# Substitutions in a nanobody against a DNA-binding protein

A helical methionine lies among leucines and threonines on the target, a DNA-binding protein. The starting nanobody covers it with a phenylalanine from CDR2, the second of its three binding loops.

Target sequence: MRPKITISIPEPYLPLDEYCRRTGTKMGTARRLIEYGKLPIKPKGDQKKGLVEVNMVALTIRALSGYEVSLEA

Starting nanobody: QLQLVESGGGLVQPGGSLRLSCEASGFTFLPLFMGWYRQAPGKQRELVAFILLFGFTGYADSVKGRFTISRDNAKNTVYLQMNSLRPEDTAIYYCAARSLSTSPNDLYWGKGTPVTVSS

Numbering is sequential along each chain and follows no antibody scheme. Every structure and effect on binding described here is computed, not measured. Each variant is made from, and compared with, the best design so far, called the reference. Substitutions are always in the binder.

## Variant 1: F56L

Binder F56, in CDR2, rests against target strand residue I7. With leucine in its place, predicted affinity is higher. L56 only grazes target I7 and S8, so added contact does not explain the gain, though a smaller side chain may fit more easily. F56L is carried forward.

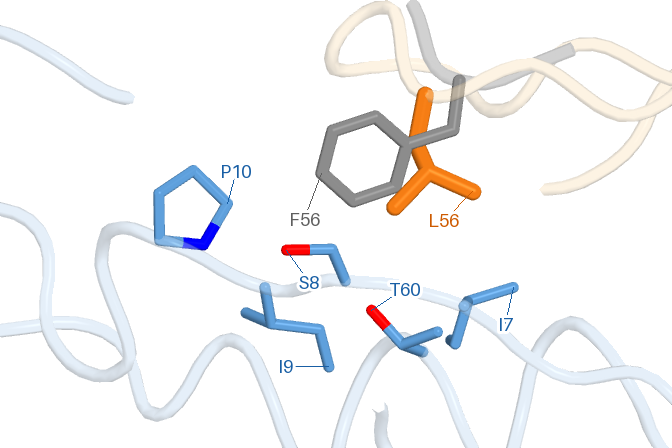
F56L near target I7 and S8, with the old side chain gray, the new one orange and target residues blue. Only one of the repeated predictions is pictured each time, with dashes for its possible hydrogen bonds; the description keeps to bonds found in a majority of the models.

## Variant 2: L52T and R98K

Binder L52 (CDR2) lies against target T60 and A63, while binder R98 (CDR3) hydrogen-bonds to the target backbone at A63 and S65. Predicted affinity decreases sharply on replacing both, and no reliable pose emerges. Threonine offers less nonpolar surface and lysine lacks arginine's forked hydrogen-bonding group, so either could be responsible.

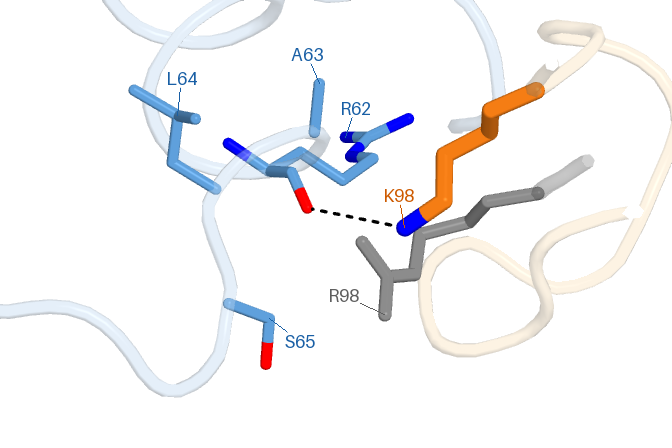
R98K beside target A63 and S65.

## Variant 3: L30K and L53N

Binder L30 (CDR1) brushes target T23 and G24, and binder L53 (CDR2) leans on that same threonine. Making both polar leaves predicted affinity about level. Both new residues stay near target T23, while contacts elsewhere are traded. Neither position seems to need a hydrophobic side chain, but the reference stands.

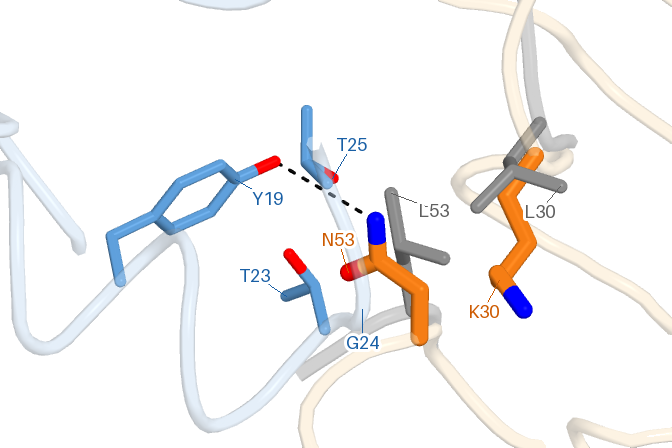
L53N and L30K near target Y19, T23 and G24.

## Variant 4: F29V and F50M

Binder F29 (CDR1) covers target T29 and L33, and binder F50 (CDR2) bridges target I5 and L64. The modelled interface deteriorates. M50 keeps both partners, whereas V29 reaches only target L33. Smaller, nonaromatic side chains may fill these sites less well, although their effects cannot be separated.

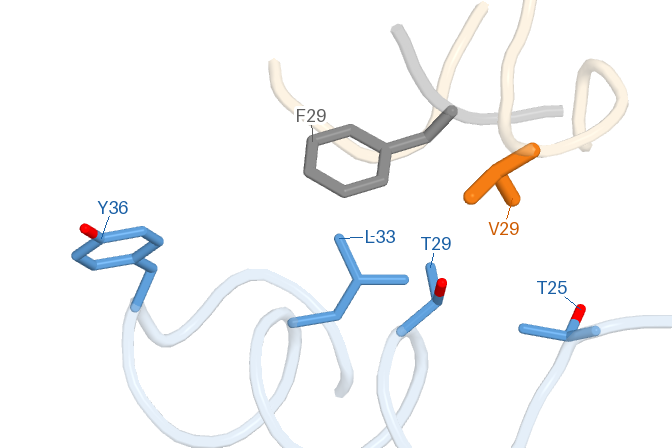
F29V facing target T29 and L33.

## Variant 5: F29I

Isoleucine now replaces the binder ring that covers target T29 and L33. Predicted affinity is essentially unchanged, and the reference is retained. Like valine, I29 contacts only target L33. Losing contact with target T29 therefore seems insufficient to explain variant 4, leaving valine's smaller size or F50M as candidates.

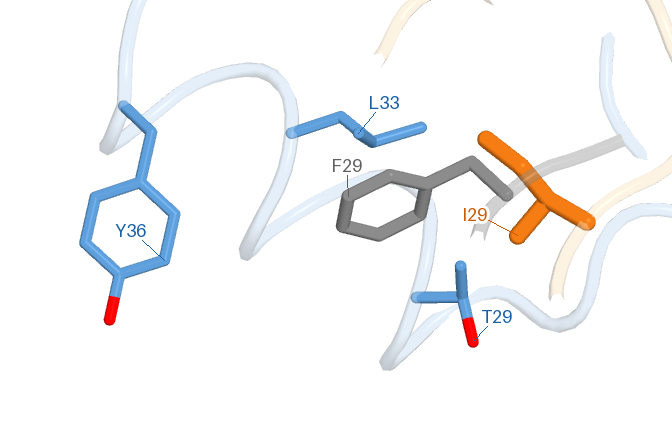
F29I with target T29, L33 and Y36.

## Variant 6: L53N and L56F

Binder L53 touches target T23, and binder L56 skims target I7 and S8. With asparagine at 53 and phenylalanine restored at 56, predicted affinity is lower. N53 still meets target T23, and F56 again presses on target I7. The reversion is the likelier cause, since it undoes variant 1 and L53N is tolerated in variant 3.

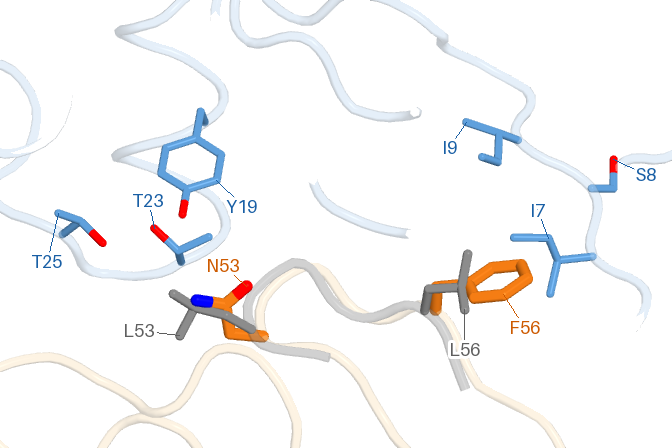
L56F and L53N with target I7, S8, Y19 and T23.

## Variant 7: F50Y

This substitution adds a hydroxyl to the binder ring spanning target I5 and L64. The modelled interface holds steady, so the reference stays. Y50 keeps both contacts, and binder L32 gains one with target R62. The hydroxyl appears to fit without contributing much.

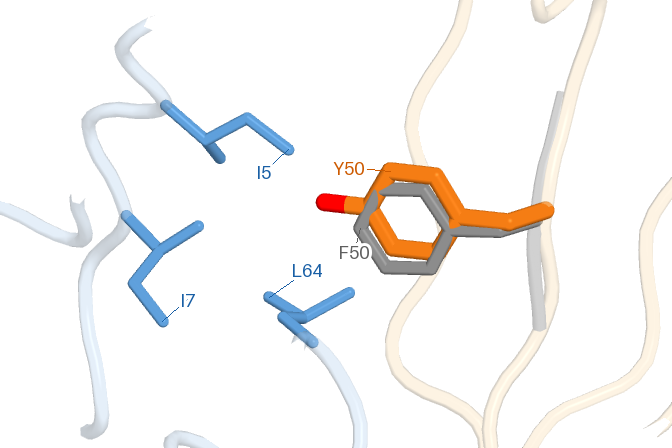
F50Y beside target I5 and L64.

## Variant 8: F29K and L52K

Lysines replace binder F29, which contacts target T29 and L33, and binder L52, which contacts target T60 and A63. Predicted affinity is far lower, and the binder cannot be placed with confidence. Burying charge against these largely nonpolar surfaces is probably costly at one or both positions.

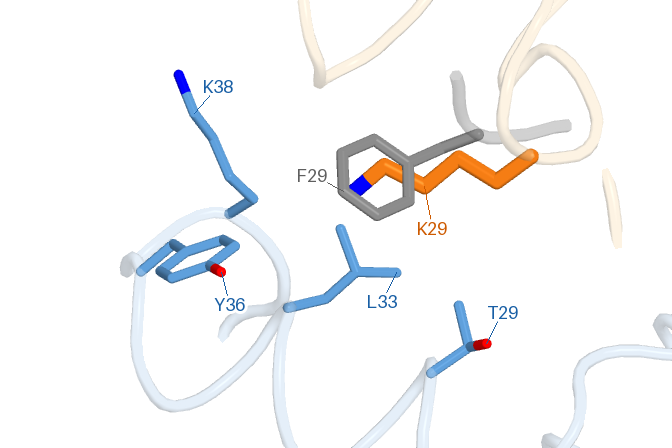
F29K, laid onto the earlier design's pose, near target T29 and L33.

## Variant 9: F54N

Binder F54, in CDR2, sits on the helical patch formed by target M56, L59 and T60. With this substitution alone, the modelled interface deteriorates severely, leaving no dependable pose. A small polar amide presumably cannot replace the ring's broad hydrophobic surface, which marks F54 as a likely anchor.

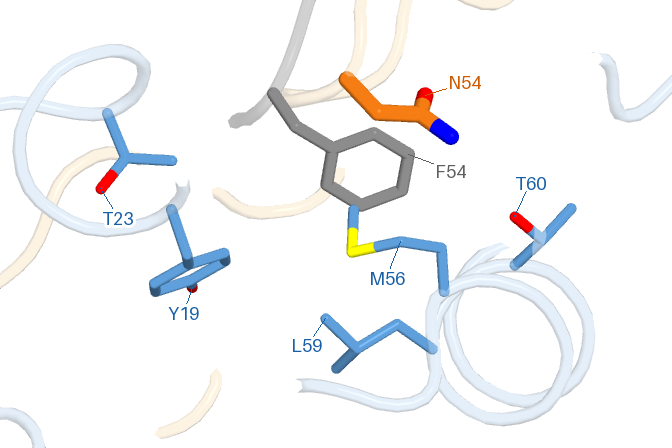
F54N with target M56, L59 and T60.

## Variant 10: L53F and P104N

Binder L53 rests on target T23, while binder P104 (CDR3) just reaches target S65. Predicted affinity decreases. F53 spreads across target Y19, T23, M56 and L59, but binder F54 loses target L59, binder L52 loses target A63, and N104 has no lasting contact. The new ring may displace its neighbours, though removing the proline could also matter.

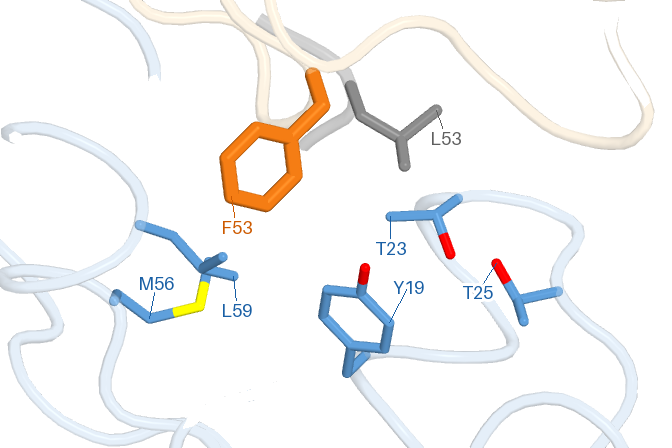
L53F among target Y19, T23, M56 and L59.

## Variant 11: F29R and R98S

Binder F29 lies over target T29 and L33, and binder R98 bonds to the backbone of target A63 and S65. A large decrease in predicted affinity follows their replacement, and the pose becomes uncertain. Serine is probably too short to make those bonds, while arginine may suit target L33 poorly. Neither effect is isolated.

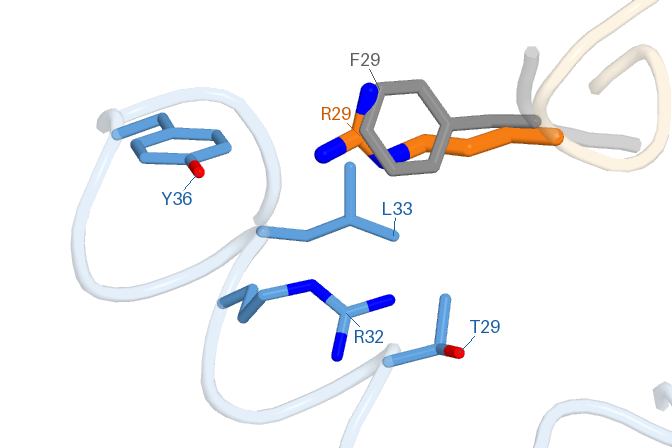
F29R, laid onto the earlier design's pose, near target T29, R32 and L33.

## Variant 12: F50Y and L100G

Binder F50 contacts target I5 and L64, and binder L100 (CDR3) meets target L33 in the reference. Here the modelled interface deteriorates. Y50 retains its partners, but G100 makes no stable contact. Because F50Y alone is neutral, the likely cause is the missing leucine side chain or the looser backbone of glycine.

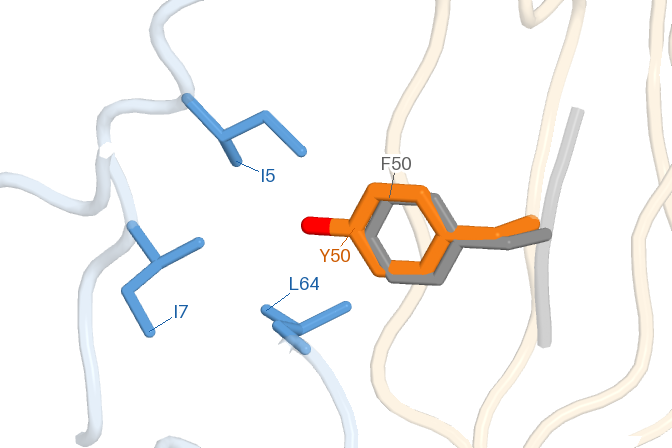
F50Y with target I5, I7 and L64.

## Variant 13: L53D and G58N

In CDR2, binder L53 touches target T23, while binder G58 has no persistent partner. Predicted affinity increases greatly, and this variant becomes the reference.

D53 keeps the contact with target T23 and hydrogen-bonds to target Y19, a natural pairing of carboxylate and phenolic hydroxyl. N58 hydrogen-bonds to the backbone of target strand residue T6. Binder F33 and R98 also settle against target A63. The new bonds plausibly secure the edges of the hydrophobic patch, but neither substitution can be credited alone.

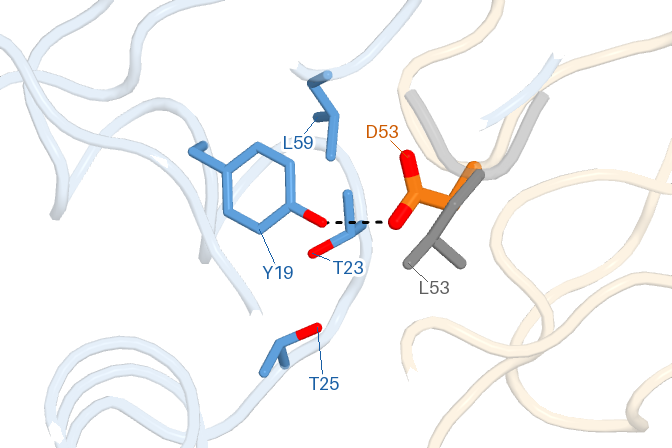
L53D beside target Y19 and T23.

## Variant 14: L52V

Valine shortens binder L52, which spans target T60 and A63. The result is lower predicted affinity. V52 keeps target A63 but loses target T60, suggesting that this position needs leucine's reach as well as its hydrophobicity.

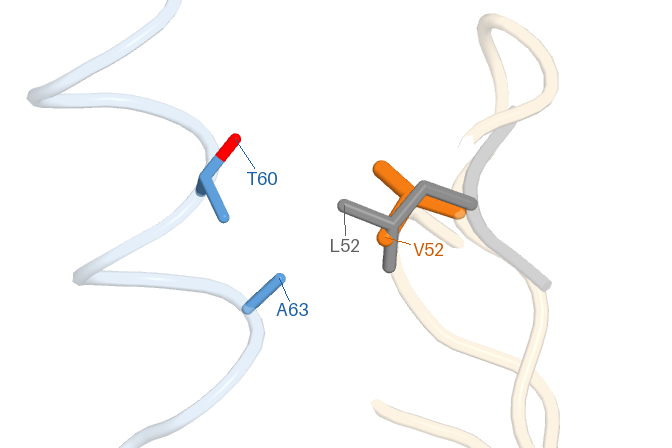
L52V facing target T60 and A63.

## Variant 15: P104G and N105G

Neither binder P104 nor N105, both in CDR3, contacts the target consistently in the reference. With glycine at both positions the modelled interface improves, and the pair is carried forward.

G104 only brushes target R62 and S65, and G105 has no regular partner. Nearby, however, the backbone of binder S101 now hydrogen-bonds to target R62, and binder T102 meets target G37. Added flexibility may let the loop settle closer.

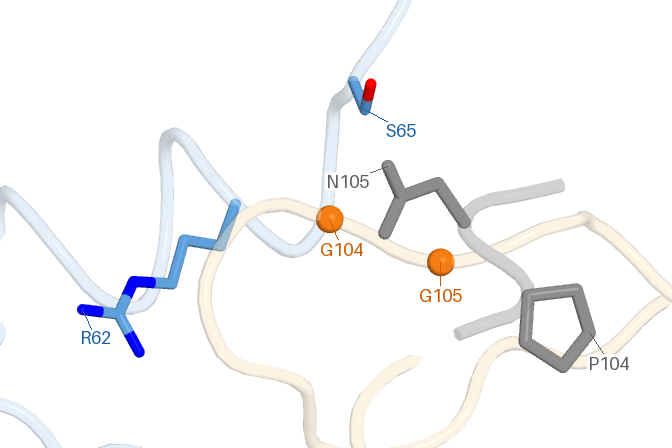
P104G and N105G near target R62 and S65, with the old binder laid onto the new pose.

## Variant 16: R98L and S103T

Binder R98 lies against target A63 and S65 and bonds to their backbone, while binder S103 skims target R62 and S65. Predicted affinity is much lower after the exchange. L98 still touches target A63, but its side chain cannot hydrogen-bond, and T103 merely grazes target K38. The recently gained contacts of binder S101 and T102 disappear. Loss of arginine is the likelier cause, although S103T may contribute.

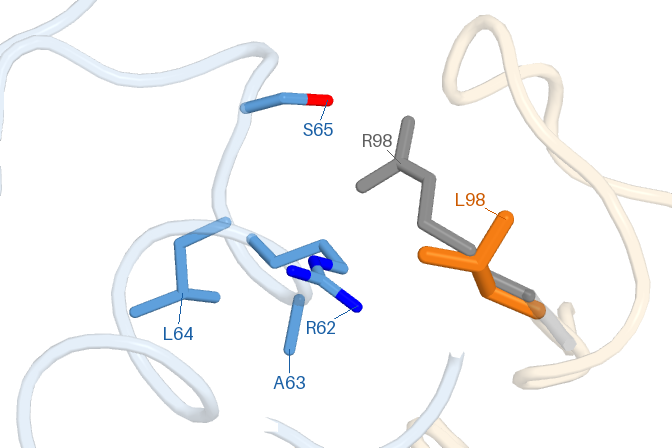
R98L with target R62, A63 and S65.

## The resulting design

The best design is variant 15, which carries L53D, F56L, G58N, P104G and N105G. Its interface is confidently modelled, and its predicted affinity is far higher than that of the starting nanobody.

Final sequence: QLQLVESGGGLVQPGGSLRLSCEASGFTFLPLFMGWYRQAPGKQRELVAFILDFGLTNYADSVKGRFTISRDNAKNTVYLQMNSLRPEDTAIYYCAARSLSTSGGDLYWGKGTPVTVSS

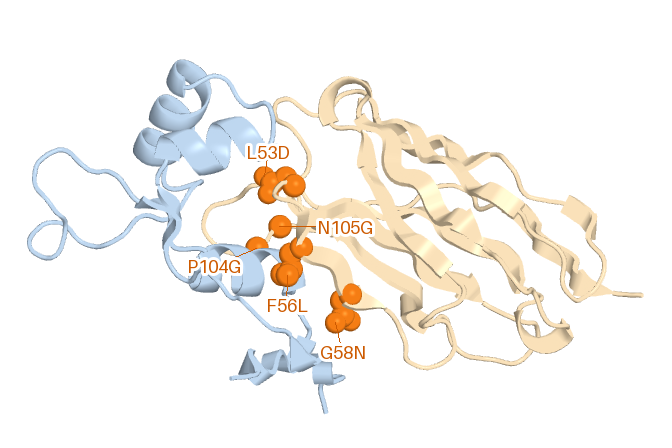
The final complex, with the target pale blue, the binder pale orange and side chains that differ from the start as orange spheres.

## What this target wants from a binder

The predictions favor a hydrophobic centre, with binder F54 on target Y19, M56 and L59, and binder L52 across target T60 and A63. Around it, binder position 50 accepts phenylalanine or tyrosine against target I5 and L64. Target L33 is suited by phenylalanine or isoleucine at binder position 29, together with leucine at 100.

At the edges, they favor hydrogen bonds from binder D53 to target Y19, binder N58 to the backbone of target T6, and binder R98 to the backbone of target A63 and S65, along with glycines at binder positions 104 and 105. These preferences all come from paired substitutions. The preference for leucine over phenylalanine at binder position 56 is shown on its own.

The binder changes to avoid appear to be a small polar residue at 54, a shorter or polar one at 52 and, less certainly, positive charge at 29, a bulky ring at 53, glycine at 100 and replacement of R98.